Researcher: A tyrosine on a strand of the target, a LAGLIDADG endonuclease from Fusarium, meets both helices of a 72-residue minibinder.

The target sequence is: MTDFWQARVYDQRNLKGSHEDVHGYKCGNVGSSKFKVNSIHLRSKTFCYLYQKKDCKGSRIYVSRDVNDLHLDTVNSVLCVNNPN

The starting binder, our first baseline, is: SPYSDLSLAQQIAMATKVLKNFEKVLRKLTRAIKAETSKKNKKRLKKAFAMNFRGYLAVRFLRAEVKVDLAQ

Backbone model:
């Protein structure tokens, strides 16, 4: 299931509003002028890096659990991986 | 904390542990594939191997990026 989603980014705080799925093991571009990433839900054993620029470039932050309010200027790409075991 | 309280060094250590876990899973899958006699089950196991190998490569990429940041 290589297309299985590992995380969901949301345009509102507290995992509300519209969402975009992030599939594991590959860089996913997220957001647009109409969709600012404000919260993220991770599946179990998942961790992610949230990047400032598209294509997993630029500054990044590490997250290992749900974040209800990211307080970030910009998130344009996400790379998520599960921790096996 | 709304996100990570791991330092760059701690992220590298965590990534290294995750890589070891992927290596263990990949070895188990290699043995299972070699022992499997069902063509259908062998195909399923090979797909699981490919997925885990992609995960391994992704974590290796991430660790390399964090190492570069730490060196600065």
């Amino acid at each position: 299931m290589t297309d299985f989603w590992q995380a969901r980014v949301y345009d509102q705080r507290n995992l509300k509003g519209s969402h975009e799925d992030v599939h594991g093991y590959k860089c996913g571009n997220v957001g647009s002028s109409k969709f600012k990433v404000n919260s993220i839900h991770l599946r179990s054993k998942t961790f992610c890096y949230l990047y400032q620029k598209k294509d997993c470039k630029g500054s990044r932050i590490y997250v290992s659990r749900d974040v209800n309010d990211l307080h970030l200027d910009t998130v344009n790409s996400v790379l998520c991986v599960n921790n096996p075991n | 904390s709304p996100y990570s309280d791991l330092s760059l060094a701690q992220q590298i250590a965590m990534a290294t542990k995750v890589l070891k876990n992927f290596e263990k899973v990949l070895r188990k899958l290699t043995r299972a594939i070699k022992a499997e006699t069902s063509k259908k089950n062998k195909k399923r196991l090979k797909k699981a191997f490919a997925m885990n190998f992609r995960g391994y490569l992704a974590v290796r990429f991430l660790r390399a990026e964090v190492k570069v940041d730490l060196a600065q």

Modeller: That tyrosine is the target's Y49. All structures and binding outcomes here are computed predictions, not measurements.

Researcher: In helix 2, binder R54 rests against target Y25. How does predicted affinity change with R54->L?

Modeller: It holds steady, so the baseline stays. Leucine only grazes Y25, while binder V25 settles against target P84. The arginine appears dispensable.

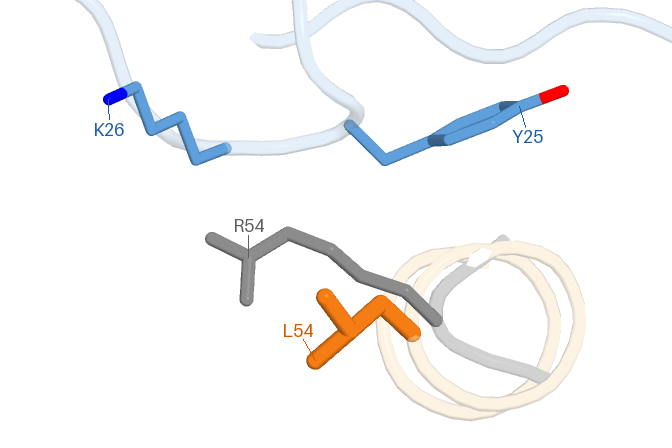
R54->L beside target Y25 and K26, with the old side chain gray, the new one orange and target residues blue. Here and below, any dashes link polar atoms that lie close in one sampled model; the discussion ignores those that don't recur across predictions.

Researcher: Binder E65, in helix 2, hydrogen-bonds to target Y51 and forms a salt bridge with target R60. Would E65->L be a stronger or weaker candidate?

Modeller: Weaker, the prediction suggests. Only its backbone hydrogen bond to R60 survives. A new salt bridge from binder D5 to target R65 apparently cannot make up for the missing carboxylate.

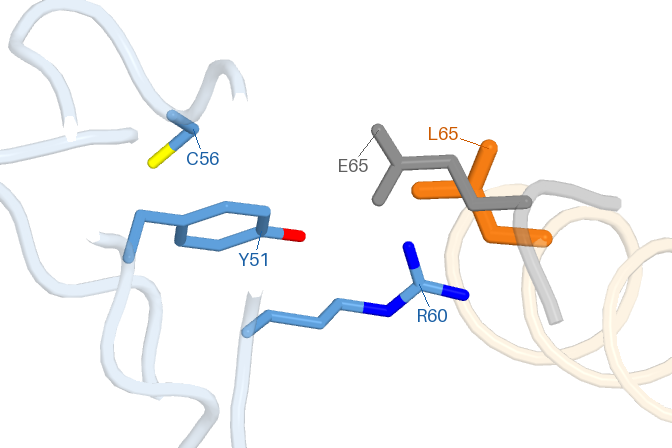
E65->L with target Y51, C56 and R60.

Researcher: Binder N52, in helix 2, has no steady target contact. After N52->H, does binding go down?

Modeller: No, predicted binding stays level. Histidine just brushes target P84, probably too lightly to matter.

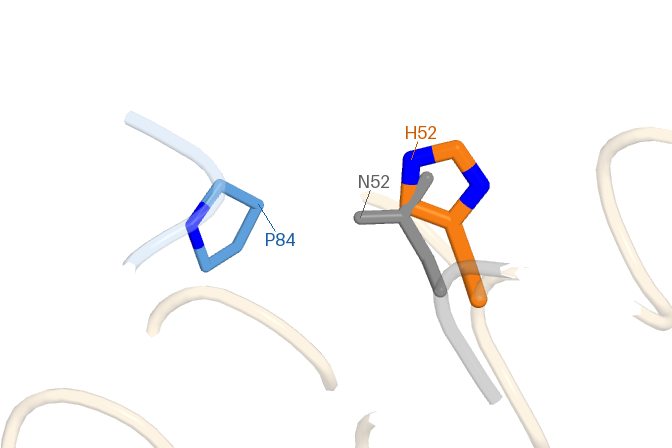
N52->H near target P84.

Researcher: In helix 1, binder F22 lies against target V81 and P84. True or false: F22->L binds less tightly than the baseline.

Modeller: True, it is predicted to bind far less tightly. No reliable bound arrangement emerges, so new contacts are unknown. Leucine may be too small to replace the ring on this hydrophobic patch.

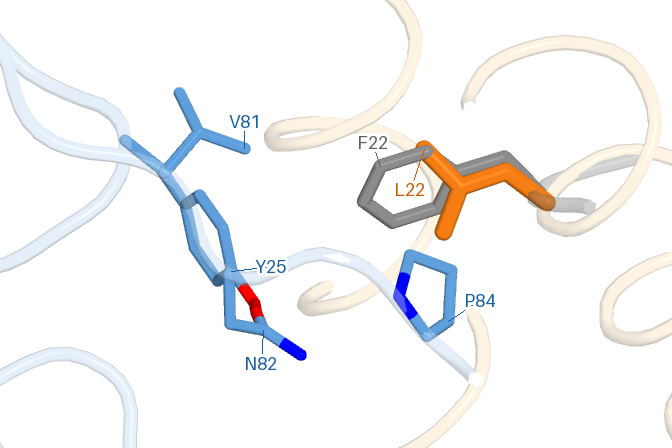
F22->L laid onto the earlier design's pose, with target Y25, V81, N82 and P84.

Researcher: Binder S4, in the opening loop, touches target Y62. Is S4->M worth it?

Modeller: Probably not; binding is predicted to fall. Methionine still touches Y62, so the contacts don't explain the loss.

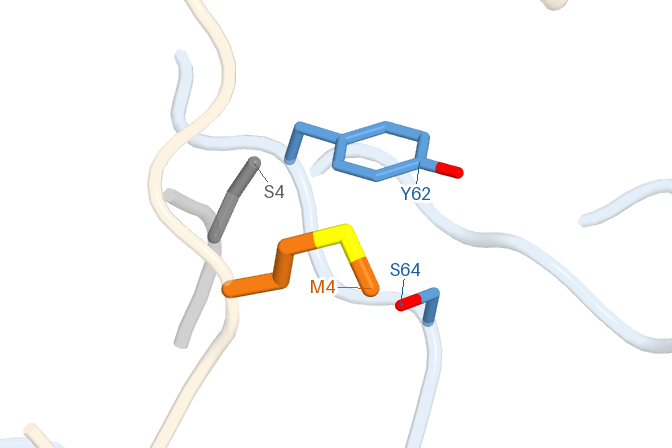
S4->M beside target Y62 and S64.

Researcher: Binder loop residue Y3 contacts target I61, V67 and L70, hydrogen-bonding to the L70 backbone. Binder V25, in helix 1, grazes target P84. Describe the effect of Y3->V + V25->Y.

Modeller: Predicted affinity falls sharply. Valine keeps only V67, and the new tyrosine finds no steady partner. Binder M14 loses target Y62, and binder R54 and A58 lose target Y25. Either mutation could be responsible.

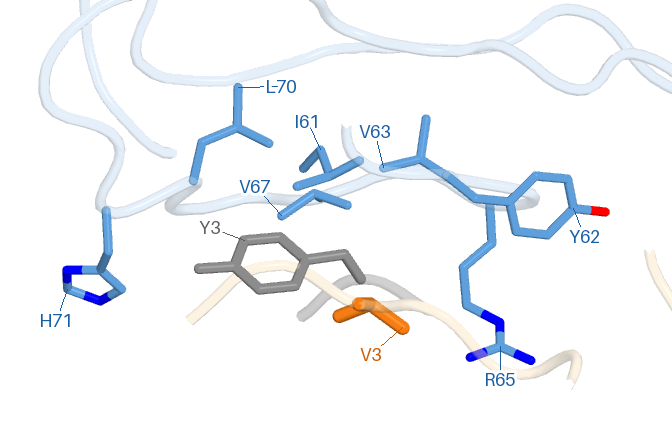
Y3->V amid target residues including I61, V67 and L70.

Researcher: Binder A58, in helix 2, sits against target Y25. Is A58->F stronger or weaker?

Modeller: Weaker, as modelled. Phenylalanine reaches target Y25, L79 and V81, but binder M51 and R54 lose Y25, and binder M14 loses target Y62. The bulky ring may push its neighbours off the surface.

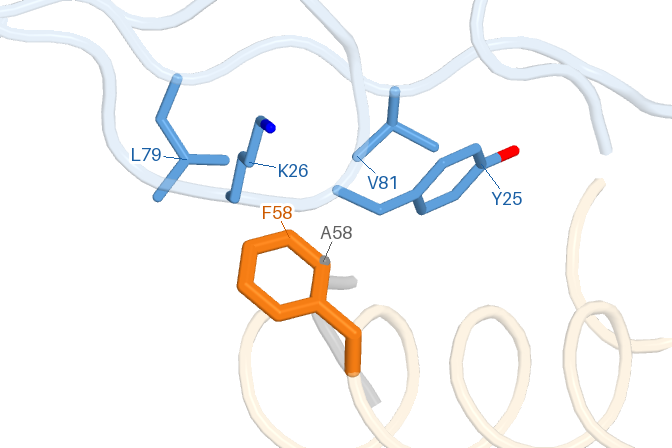
A58->F with target Y25, K26, L79 and V81.

Researcher: Y3->K + V59->I replaces that loop tyrosine and a helix 2 valine touching target V81. Does binding drop?

Modeller: No, it is expected to stay level. Lysine has no steady contact, and isoleucine meets target F47. Binder S4 and R54 gain hydrogen bonds to the backbones of target Y62 and G24, and binder V25 meets target P84, perhaps offsetting the lost tyrosine.

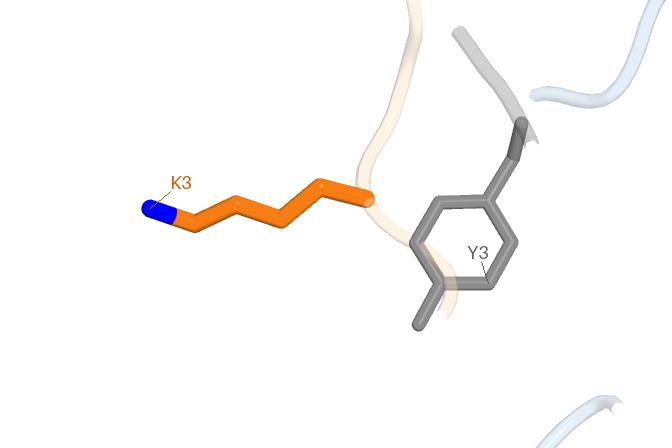
Y3->K, with the old binder laid onto the new pose and no target residue near enough to draw.

Researcher: S4->G + F22->Q changes the serine on target Y62 and the ring on target V81 and P84. True or false: this candidate binds less tightly.

Modeller: True, according to the prediction. Glycine makes a backbone-to-backbone hydrogen bond with Y62, but glutamine holds nothing steadily, and helix 2 loses contacts with target Y25 and L79. Losing the ring is a plausible cause, though not isolated here.

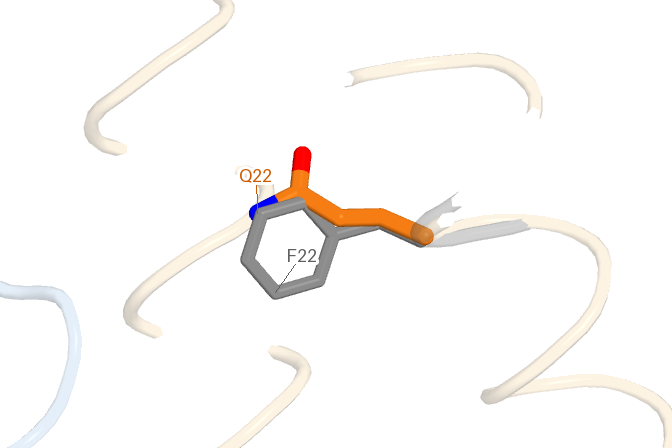
F22->Q, with the old binder laid onto the new pose and no target residue within drawing range.

Researcher: In helix 2, binder M51 touches target M1 and Y25, and binder L62 touches target Y49 and L79. Is M51->D + L62->W worthwhile?

Modeller: Probably not; a large fall in binding is predicted, with no trustworthy placement of the binder. Aspartate puts charge on a packing surface and tryptophan may overcrowd its site, but their effects can't be separated.

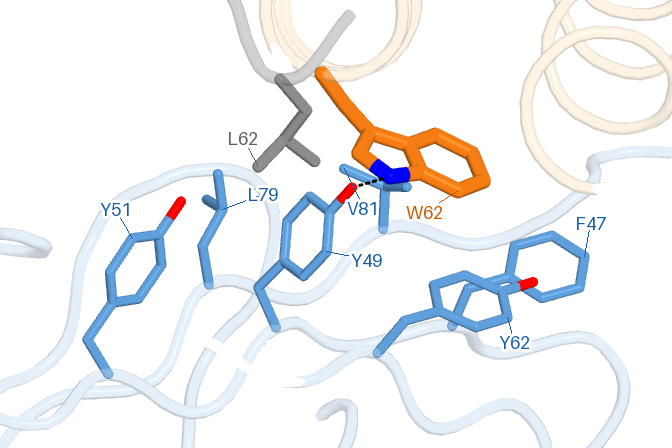
L62->W among target residues including F47, Y49 and L79.

Researcher: R54->A + E65->D shortens the binder side chain on target Y25 and the one on target Y51 and R60. What happens to predicted affinity?

Modeller: It falls. Alanine skims Y25, and aspartate keeps only the backbone hydrogen bond to R60. Binder A58 and F61 lose their packing, although binder D5 pairs with target R65. Aspartate may have the charge without the reach, but the alanine could contribute too.

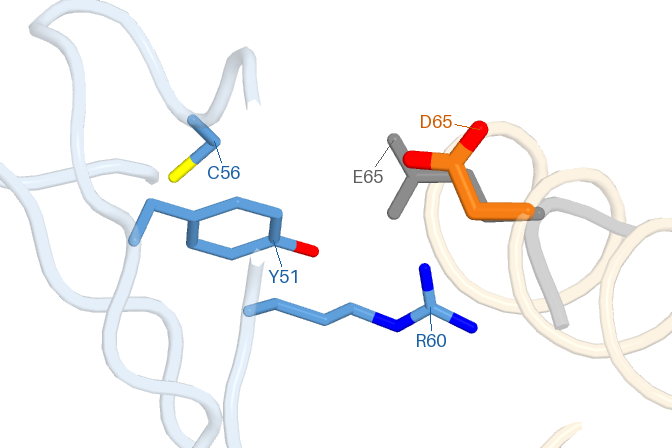
E65->D with target Y51, C56 and R60.

Researcher: Binder A15, in helix 1, has no steady contact, while binder L62 rests on target Y49 and L79. Would A15->M + L62->I be stronger or weaker?

Modeller: Stronger, by prediction, and it becomes the baseline. Methionine reaches target F47 and Y49, and isoleucine keeps leucine's partners, though binder F61 loses L79. A flexible hydrophobic chain covering aromatic rings plausibly helps, but the mutations come together.

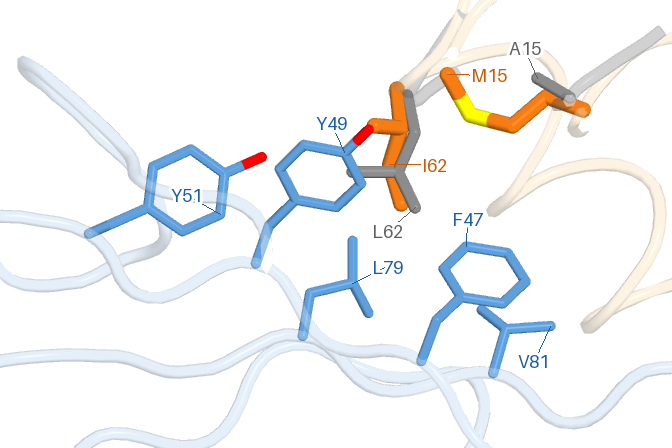
A15->M + L62->I with target F47, Y49, Y51, L79 and V81.

Researcher: Binder Q11, in helix 1, hydrogen-bonds to target Y49 and lies against it and target Y62. True or false: Q11->F binds less tightly than this baseline.

Modeller: True; computed binding is much weaker. Phenylalanine touches target F47 and Y62 but cannot make that hydrogen bond. Binder S1 and P2 gain contacts, yet binder L6 and M14 lose Y62, and binder M15 loses Y49. Glutamine's amide probably helps seat the helix.

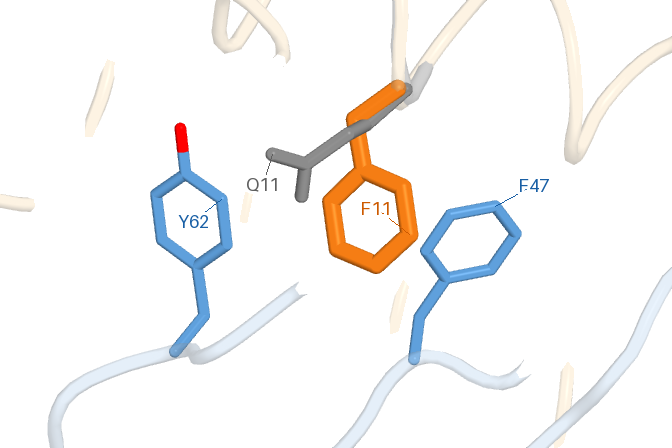
Q11->F with target F47 and Y62, the old binder laid onto the new pose.

Researcher: Binder L19, in helix 1, makes no lasting target contact. Does binding go down after L19->A?

Modeller: No, it is predicted to go up, and this mutation joins the baseline. Alanine has no steady contact either. Binder R54 gains a hydrogen bond to the target's G24 backbone, so the effect may be indirect.

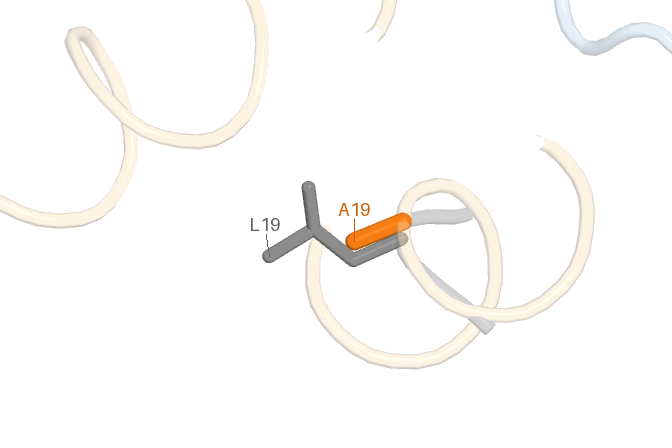
L19->A, with no target residue close enough to draw.

Researcher: Binder P2, in the loop, lacks a steady partner, and binder I62 touches target Y49 and L79. Is P2->K + I62->L worth it?

Modeller: Probably, yes. A gain in binding is predicted, and both carry forward. Lysine forms a salt bridge with target D73, which binder Y3 now touches too, while the restored leucine keeps the same partners. Charge pairing is a reasonable explanation, though leucine may also help.

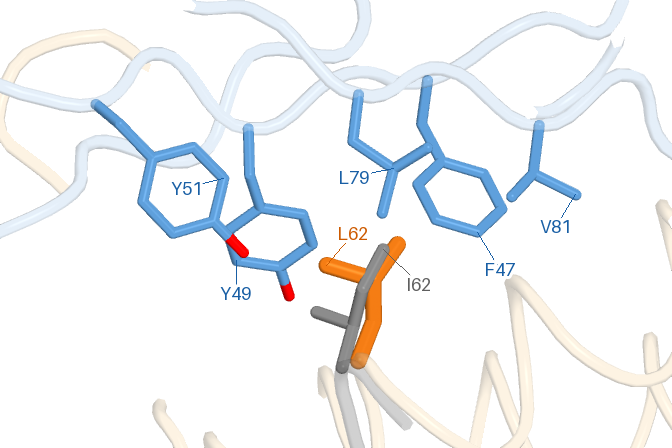
I62->L with target F47, Y49, Y51, L79 and V81.

Researcher: Binder R54 now hydrogen-bonds to the target's G24 backbone. Describe the change with R54->Y.

Modeller: Predicted affinity holds steady, so arginine stays. Tyrosine only brushes target G24 and Y25, suggesting that the hydrogen bond adds little.

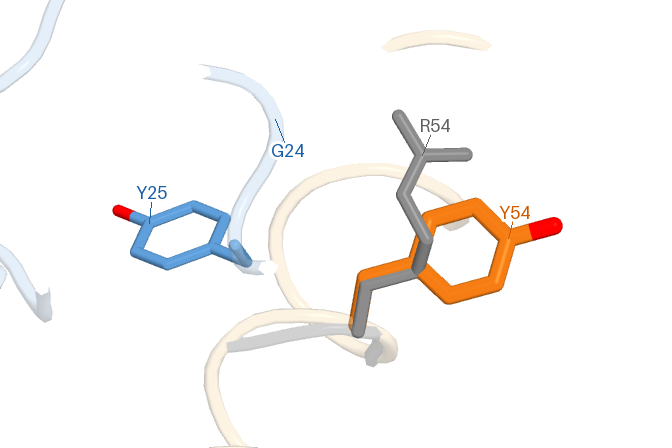
R54->Y beside target G24 and Y25.

Researcher: Which design is best overall?

Modeller: The one carrying P2->K + A15->M + L19->A, predicted to bind far better than the start: SKYSDLSLAQQIAMMTKVAKNFEKVLRKLTRAIKAETSKKNKKRLKKAFAMNFRGYLAVRFLRAEVKVDLAQ

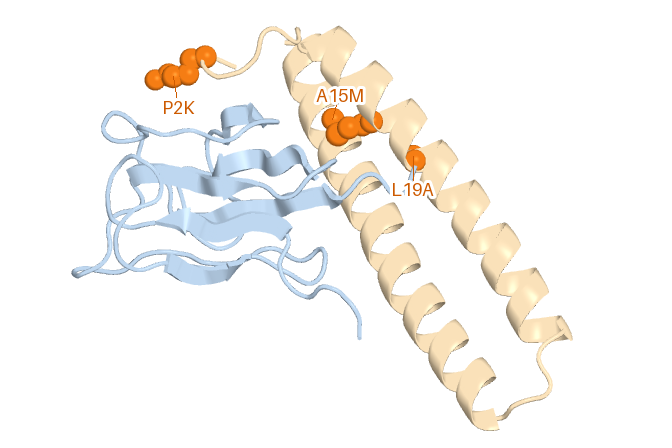
The whole final complex, target pale blue and binder pale orange, with side chains that differ from the start as orange spheres.

Researcher: What does this target want from a binder?

Modeller: The predictions favor hydrophobic cover over its strands: the binder's aromatic F22 on target V81 and P84 and, judging from paired mutations, binder M15 on target F47 and Y49, with a leucine-sized chain at binder position 62. They also favor well-placed polar groups: binder Q11 for target Y49, binder E65 for target Y51 and R60, and possibly binder K2 for target D73.

On the binder, alanine suits positions 19 and 58, while 52 and 54 tolerate some change. The predictions argue against removing the ring at 22, shortening or neutralizing the glutamate at 65, adding bulk at 4, 11 or 58, and combining aspartate at 51 with tryptophan at 62.